Designing a minibinder against dihydroneopterin aldolase

How can a small protein hold on to a surface where charged side chains sit right beside greasy ones? Covering hydrophobic groups is favorable, but covering a charge costs it its water unless a polar partner steps in. This site on dihydroneopterin aldolase, from a Chitinophagaceae bacterium, poses that problem across a helix, its neighboring strands and several loops.

Target sequence: MITIHLHNVLFYAYHGIHEEEKVLGNEYELSADIQFHEENEVIHSIQQTIDYVEIYNIIQKRMEVPSPLLETIIMDIGNSITKKYDNIRSISIHLKKNHPPVIGLQGSVGVSWQKQF

Starting binder, 78 residues: GYVQRRRIRRSRAEEIIRRFKEFYGDDVEVEPLDGNRIEVRFLRSDRDGRLVITVYFQLLEDPDEVELEIEYREVRRR

Computed backbone of the complex, before any changes:
Amino acid sequence: MITIHLHNVLFYAYHGIHEEEKVLGNEYELSADIQFHEENEVIHSIQQTIDYVEIYNIIQKRMEVPSPLLETIIMDIGNSITKKYDNIRSISIHLKKNHPPVIGLQGSVGVSWQKQF
Amino acid sequence: GYVQRRRIRRSRAEEIIRRFKEFYGDDVEVEPLDGNRIEVRFLRSDRDGRLVITVYFQLLEDPDEVELEIEYREVRRR
């Protein structure tokens, strides 16, 4: 099995429920692990693997559309990836808002989405 | 509080100020500062207290860009 990793990919986006979030934006960080069975002893072409540039493009397109909830965003990303690639055995995605404007909270908030096939 | 810094287009900074005045009205304070900076300050009240949101826009050498700096500071009240 081969695992494709996206590590700590940064996005600046305008998600959230508060008005200042929709105007000022925030930094978001995404990590993903995507596992598939290789059909060849050695992979030699892009058609034999999952293209991490295409995965990034799917994620980027969704991140460009502001939404109030991180859950909606991560579910849409996961569903789009698994619709594009029908050979995925497992997928794990982590999405966090790095600077949540929440009284008393120092740190980040986030969601995870996971599927096995 | 924490500080978030990024470079944005000057036209975007003007839009941010306009949208804050639309959203928060008289609760938005806009003050020009020395050194080609503008301070925009407002309060958001939550059930747990108040969050002071301060945004600084700093002119850069490129006249089409500004540096945005965002600070959140909580003030707890009962």
């Amino acid at each position: 099995m081969i695992t494709i990793h996206l590590h700590n990919v940064l996005f600046y986006a305008y998600h959230g429920i508060h008005e200042e979030e929709k105007v000022l934006g925030n930094e978001y960080e995404l990590s993903a692990d995507i596992q598939f069975h290789e059909e060849n002893e050695v992979i030699h072409s892009i058609q034999q693997t999952i293209d991490y540039v295409e995965i990034y493009n799917i994620i980027q397109k969704r991140m460009e559309v502001p939404s109030p909830l991180l859950e909606t965003i991560i579910m849409d990303i996961g569903n789009s990836i698994t619709k594009k690639y029908d050979n995925i055995r497992s997928i794990s995605i982590h999405l966090k808002k790095n600077h949540p404007p929440v009284i008393g909270l120092q740190g980040s908030v986030g969601v995870s989405w996971q599927k096995q096939f | 509080g924490y500080v978030q810094r990024r470079r944005i287009r000057r036209s975007r900074a003007e839009e941010i100020i306009r949208r804050f005045k639309e959203f928060y009205g008289d609760d938005v304070e806009v003050e020009p500062l020395d050194g080609n900076r503008i301070e925009v300050r407002f309060l958001r009240s939550d059930r747990d207290g108040r969050l002071v949101i301060t945004v600084y826009f700093q002119l850069l050498e490129d006249p089409d860009e500004v540096e945005l700096e965002i600070e959140y500071r909580e003030v707890r009240r009962r």

Every structure and binding effect here is a computed prediction, however plausible, and none has been measured. Each variant is built on and compared with the baseline, the best design so far. Mutations are always in the binder, and target residues are identified as such.

1. Q: What happens with R6V+F23N+Y72A?
A: The result is a predicted loss, and the baseline stays. R6, F23 and Y72 rested against target Y12, E19 and P101, respectively. Shrinking all three plausibly removes too much packing, but the variant has no reliable pose from which to read new contacts.

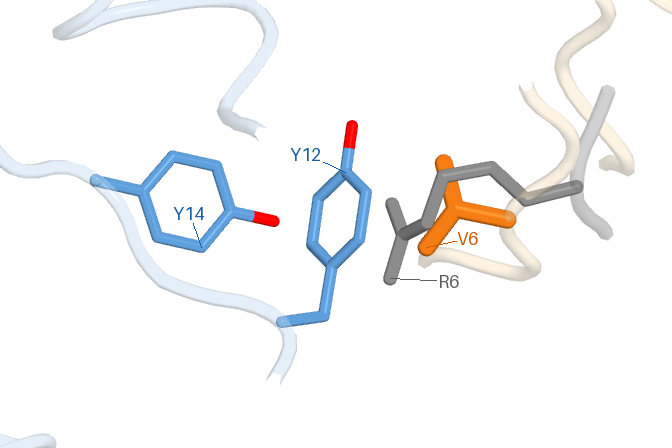
R6V near target Y12 and Y14, with old side chains gray, new ones orange and target residues blue in the close-ups. These views use one predicted model apiece and draw its polar contacts as dashes; the discussion ignores those that don't recur across predictions.

2. Q: How does Y2Q+F20L+D48Y fare?
A: It gives a predicted gain and becomes the baseline. In its loop, Q2 hydrogen-bonds to the backbone of target L105, whereas tyrosine bonded to and lay against target H99. In the helix, L20 keeps only target V23, where phenylalanine also touched E20 and L24. Position 48 has no stable contact either way. Glutamine's flexible amide may suit the target loop, though no mutation is isolated.

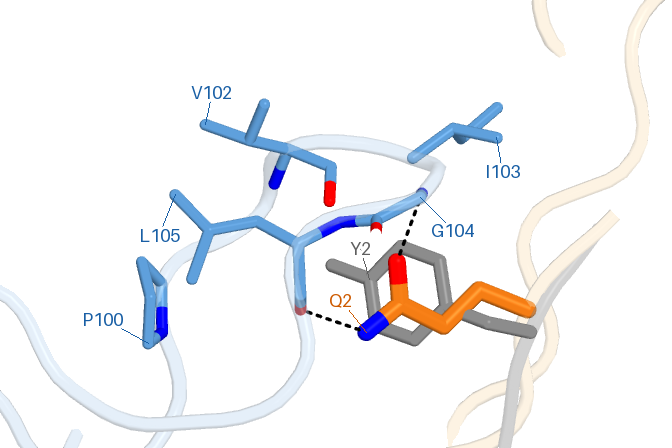
Y2Q beside target P100, I103, G104 and L105, with the old binder overlaid on the new pose.

3. Q: What about Q4E+R6K+F42V, all on strands?
A: A large predicted loss follows. The binder docks differently: position 4 leaves target H99 for E19, putting its new negative charge near target E20. Position 6 trades packing and a hydrogen bond with target Y12 for a salt bridge to E20, which V42 no longer holds. Charge repulsion and lost packing may outweigh the new bridge.

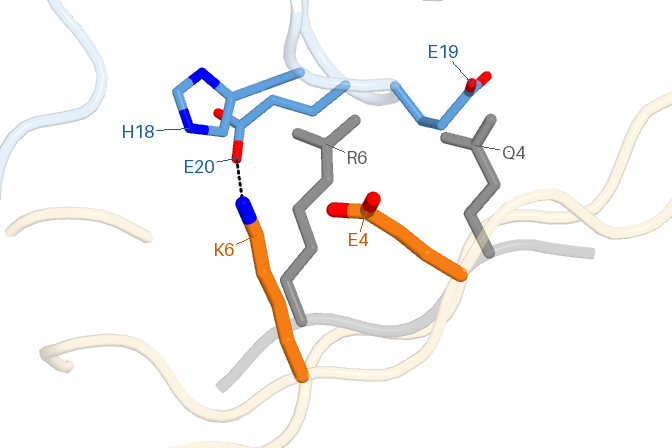
Q4E and R6K with target H18, E19 and E20, the old binder overlaid on the new pose.

4. Q: Where does R6I+R19W take us?
A: To a large predicted loss. The pose shifts, and I6 gives up target Y12, merely grazing V23. Helix position 19 leaves target V23, its tryptophan spreading over H18, E20, E21, L24 and P101 and hydrogen-bonding to E20. Extensive contact by one residue need not improve the whole fit.

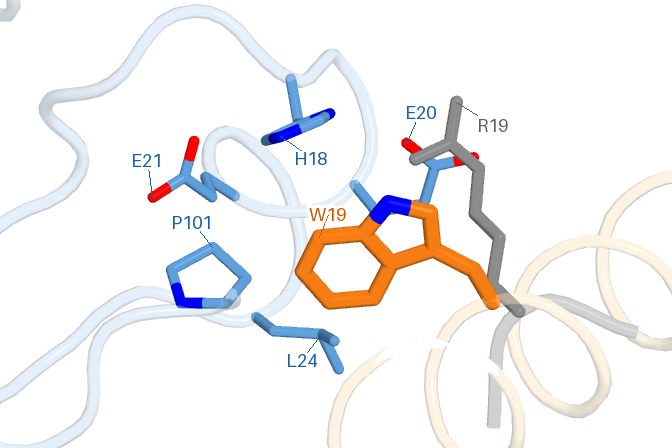
R19W among target H18, E20, E21, L24 and P101, with the old binder overlaid on the new pose.

5. Q: How does Q4F+R19V+R44A compare?
A: The predicted loss is large. F4 adds target Y12 and N26 to its H99 contact, and V19 still meets target V23. But strand residue A44 loses arginine's packing on target H18 and its salt bridge to E20. Depriving that carboxylate of its countercharge is the likeliest cost.

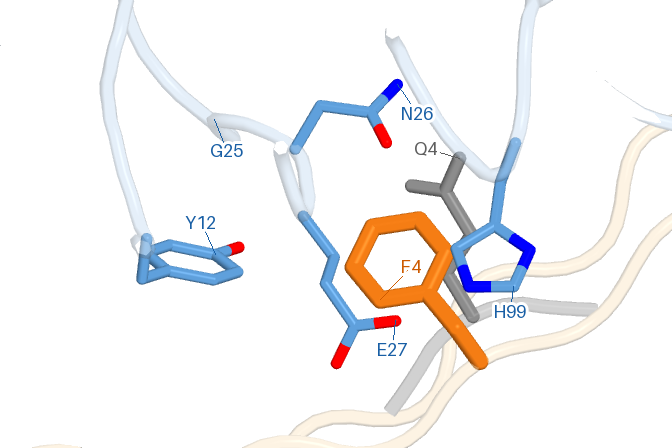
Q4F near target Y12, N26 and H99, with the old binder overlaid on the new pose.

6. Q: And Q4I+F23I?
A: This pair brings a predicted gain and is carried forward. I4 packs against target Y12, N26 and H99, where glutamine reached only H99. Helix residue I23 retains target E19 but lets go of V23. Branched, hydrophobic isoleucine suits a strand and plausibly fits these rings well. F4 reached the same residues, so the previous variant's trouble may have lain elsewhere.

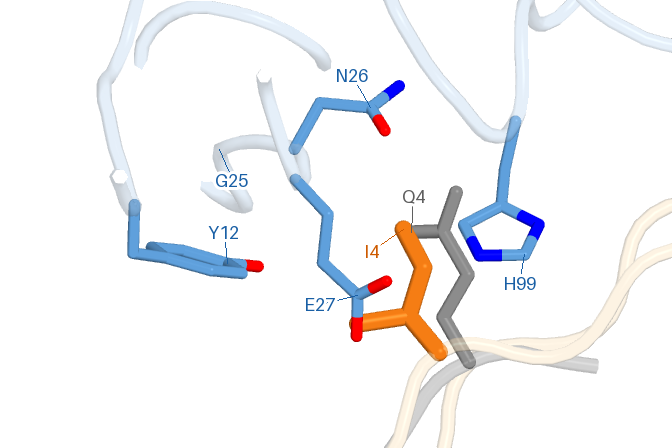
Q4I near target Y12, N26 and H99, with the old binder overlaid on the new pose.

7. Q: What comes of Q2S+L51Y+E74N?
A: A predicted loss. S2 still touches target H99 but lacks glutamine's hydrogen bond to the target G107 backbone. On the strands, Y51 keeps target I103 but loses P101, and N74 keeps I103 but drops the backbone bond to target G104. Binder D46 gains a hydrogen bond to target H18, apparently too little to offset the weaker hold on this loop.

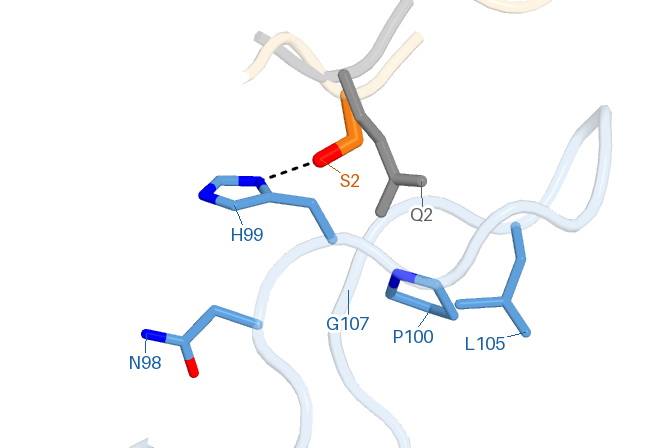
Q2S beside target H99, P100, L105 and G107.

8. Q: How does R6Y+Y24N+R44F perform?
A: It suffers a large predicted loss. Y6 still lies against target Y12, but helix residue N24 loses tyrosine's hydrogen bond to target E20. F44 covers target H18, E20 and P101 without arginine's salt bridge or its bond to the P101 backbone. Binder I53 also leaves E20. Despite new contacts elsewhere, covering this acid while removing its polar partners is probably costly.

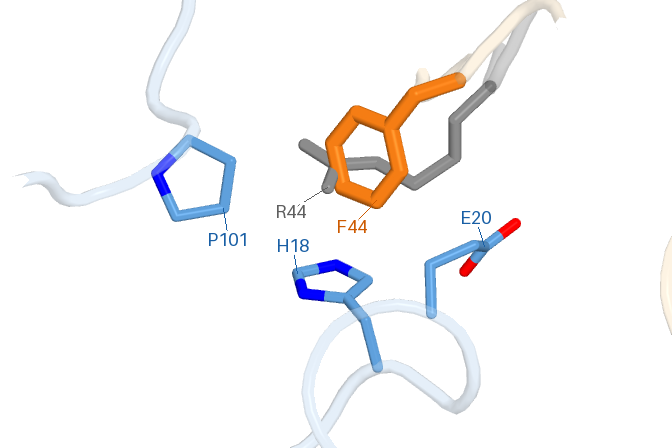
R44F against target H18, E20 and P101.

9. Q: What is the effect of R5L+F42I+L51R?
A: Again the predicted loss is large. L5 loses a faint contact with target E27, and I42 no longer packs on target E20. R51 exchanges packing on target P101 and I103 for a hydrogen bond to the P101 backbone, while binder R44 and E74 lose their backbone bonds to that loop. A charged side chain seems ill suited to this hydrophobic patch.

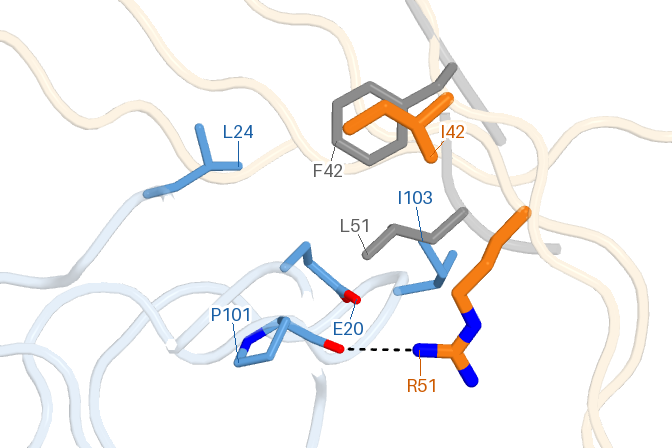
L51R and F42I near target E20, L24, P101 and I103.

10. Q: What does K21R+R50E+E74P do?
A: It yields a predicted gain, so all three mutations stay. Helix position 21 has no lasting target contact, and strand position 50 only brushes target I103, before and after. P74 gives up packing on target I103 and the hydrogen bond to G104. The contacts do not explain the gain, but they suggest that bond is dispensable.

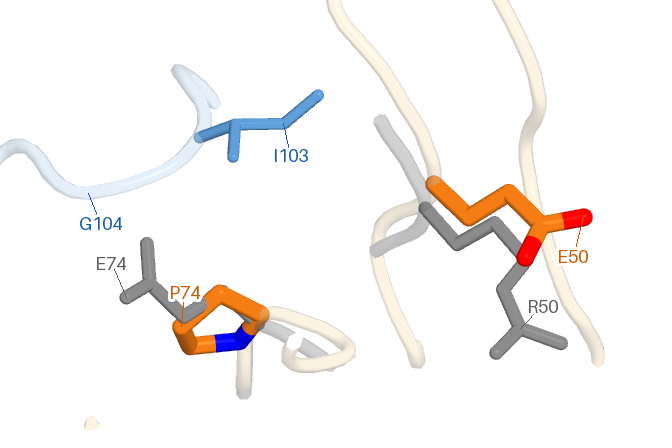
E74P and R50E beside target I103 and G104.

11. Q: How about L20Y+I23L, both in the helix?
A: Here we get a large predicted loss. Y20 reaches target E20 and L24 as well as V23, while L23 nearly loses target E19. Binder Y24 also loses its hydrogen bond to target E20. The larger ring may crowd the site, although the change of shape at 23 could also matter.

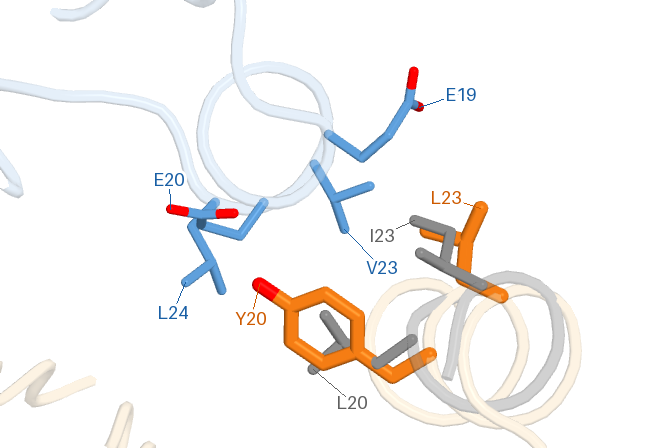
L20Y and I23L facing target E19, E20, V23 and L24.

12. Q: What follows from V28L+L59I?
A: The prediction is essentially unchanged, and the baseline stands. Neither loop position 28 nor strand position 59 holds the target before or after, so these similar hydrophobic side chains have little to alter.

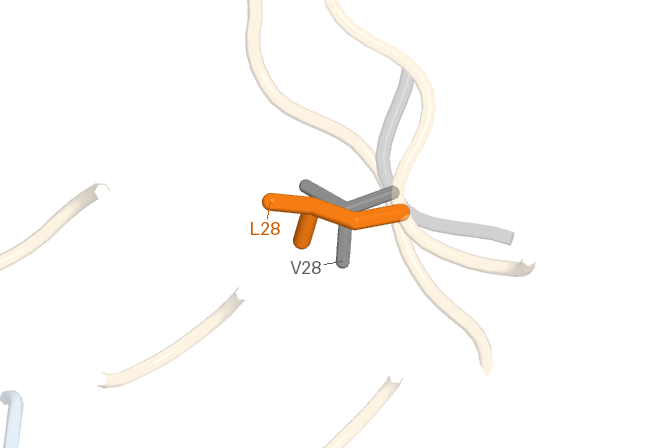
V28L, with no target residue near enough to draw.

13. Q: How does R44Y+D46N+P74K turn out?
A: As a large predicted loss, without a trustworthy pose. R44 had bonded to target H18, E20 and the P101 backbone, while D46 and P74 made only glancing contacts. Tyrosine can donate a hydrogen bond but offers no positive charge, making position 44 the main suspect.

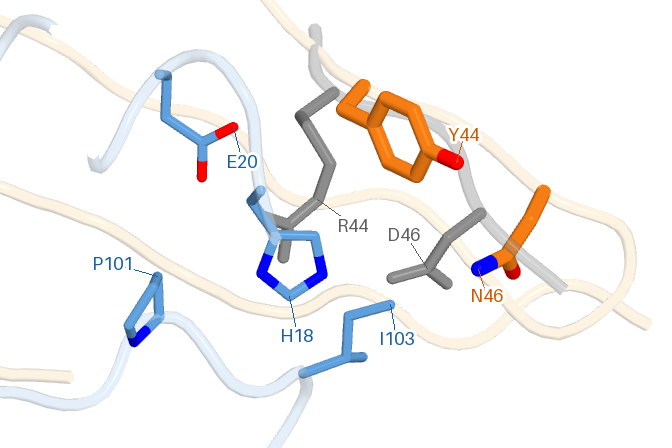
R44Y and D46N near target H18, E20, P101 and I103, with the variant overlaid on the earlier pose.

14. Q: What do we get from Q2N+R6W?
A: We get a predicted loss. N2 keeps target H99 but loses the backbone hydrogen bonds to L105 and G107. W6 keeps target Y12, adding packing and a hydrogen bond with E27, and binder R12 picks up target Y14. Asparagine is one carbon shorter than glutamine, so reach may be what is missing.

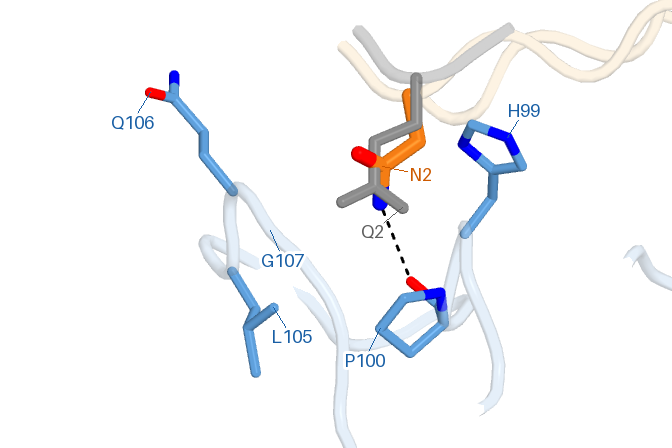
Q2N beside target H99, L105, Q106 and G107.

15. Q: And V52L+E71R+R76P?
A: Predicted binding holds about level, so none is kept. These strand and loop positions have no persistent target contact in either form. Binder Q2 loses its bond to target G107, which suggests that this bond alone is not decisive.

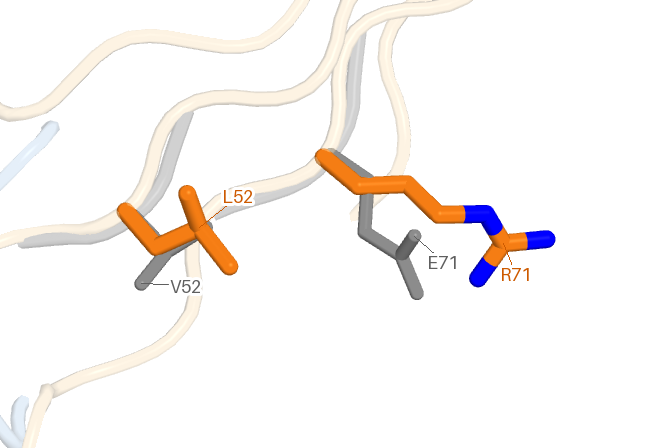
V52L and E71R, with no target residue near enough to draw.

16. Q: What happens with I38T+R78Q?
A: There is no clear predicted gain or loss, and the baseline remains. Strand position 38 turns polar and the terminal residue loses its positive side chain, but neither engages the target before or after.

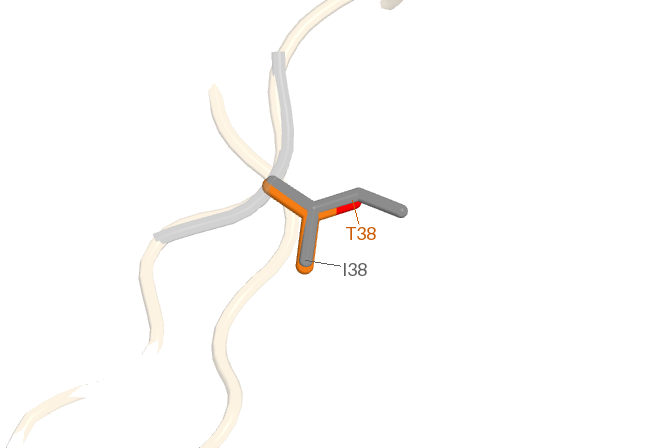
I38T, with no target residue near enough to draw.

17. Q: How does R12K+V28L compare?
A: It is a predicted draw and is not adopted. Helix residue K12 loses arginine's hydrogen bond to the target V23 backbone and just grazes target Y14, while position 28 stays clear of the target. Binder Y24 also loses its bond to target E20, so that bond alone probably does not explain variant 11.

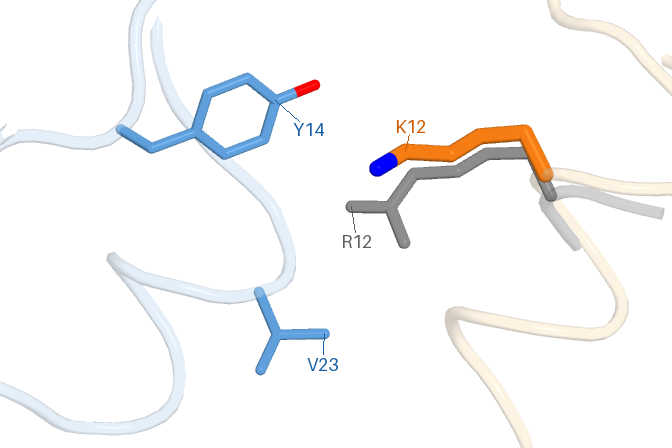
R12K near target Y14 and V23.

18. Q: What comes of R6F+E50R+Y72W?
A: A large predicted loss results. F6 still meets target Y12, R50 still brushes target I103, and W72 keeps target H99 and P101. Binder I4 slips off target Y12, perhaps disturbed by the new rings, but the contacts scarcely account for so large an effect.

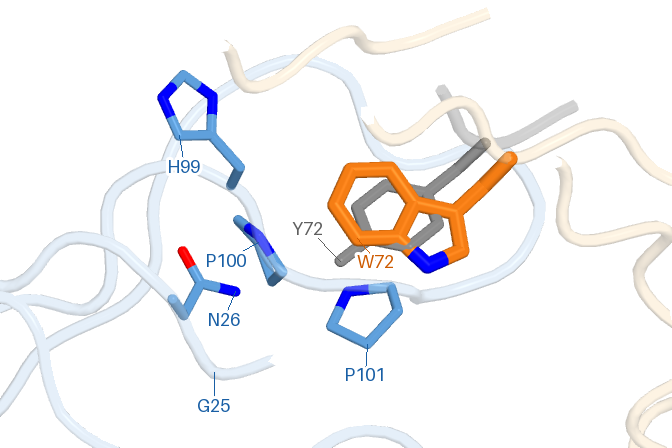
Y72W near target N26, H99, P100 and P101.

19. Q: Where does Q2Y+I4Q+Y48D lead?
A: Restoring these starting residues gives a predicted loss. Y2 keeps target H99 without the backbone bonds to L105 and G107, and Q4 keeps target N26 and H99 but loses Y12. Position 48 skims target I103 either way, and binder R6 gains a hydrogen bond to target Y14. This supports Q2 and I4 together without separating them.

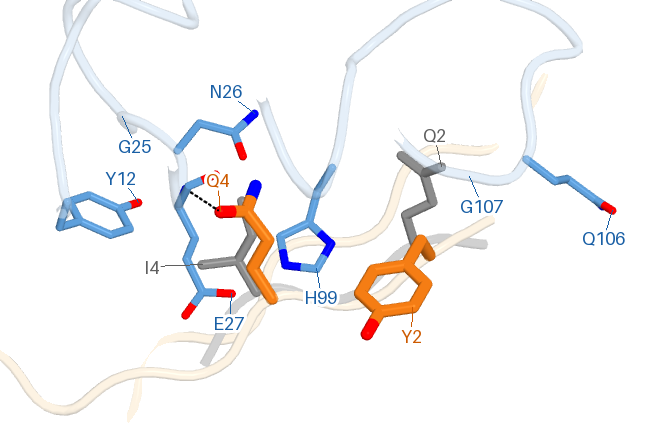
I4Q and Q2Y near target Y12, N26, H99 and G107.

The best design is variant 10, carrying Y2Q+Q4I+F20L+K21R+F23I+D48Y+R50E+E74P. It shows a large predicted gain over the start, with a confidently modelled interface.

Final binder: GQVIRRRIRRSRAEEIIRRLREIYGDDVEVEPLDGNRIEVRFLRSDRYGELVITVYFQLLEDPDEVELEIEYRPVRRR

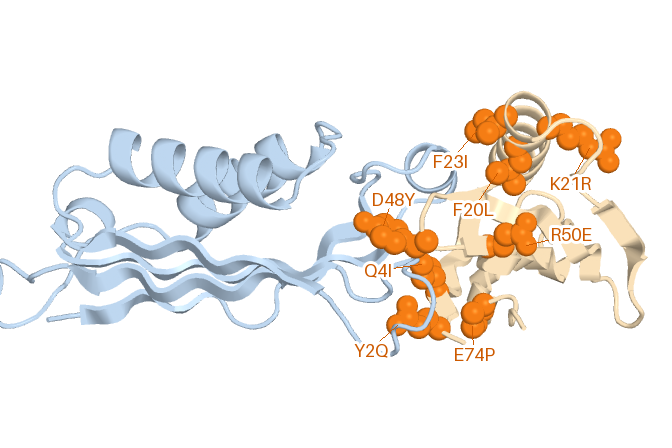
The final complex, with the target pale blue, the binder pale orange and side chains that differ from the start as orange spheres.

What does this target want? Since mutations came in groups, individual preferences remain inferences. Around target E20, the predictions favor a positive charge within close packing: binder R44 forms the salt bridge and also bonds to target H18 and the P101 backbone, supported by F42, I53 and Y24. Every variant replacing R44 or F42 shows a large predicted loss.

Along the target helix, they favor aliphatic side chains, with binder I16 and L20 on V23, I23 on E19, and V55 and I70 on L24. Binder R19 also rests on target V23. For the target's loop and strands, they favor a long amide at binder position 2 to reach the L105 and G107 backbone, isoleucine at 4 against Y12, N26 and H99, arginine at 6 on Y12, leucine at 51 on P101 and I103, and tyrosine at 72 on H99 and P101.

The predictions argue against shortening position 2, placing another acid near target E20, putting a charge at 51, or introducing bulky rings at 6, 19 or 20 merely to add contact.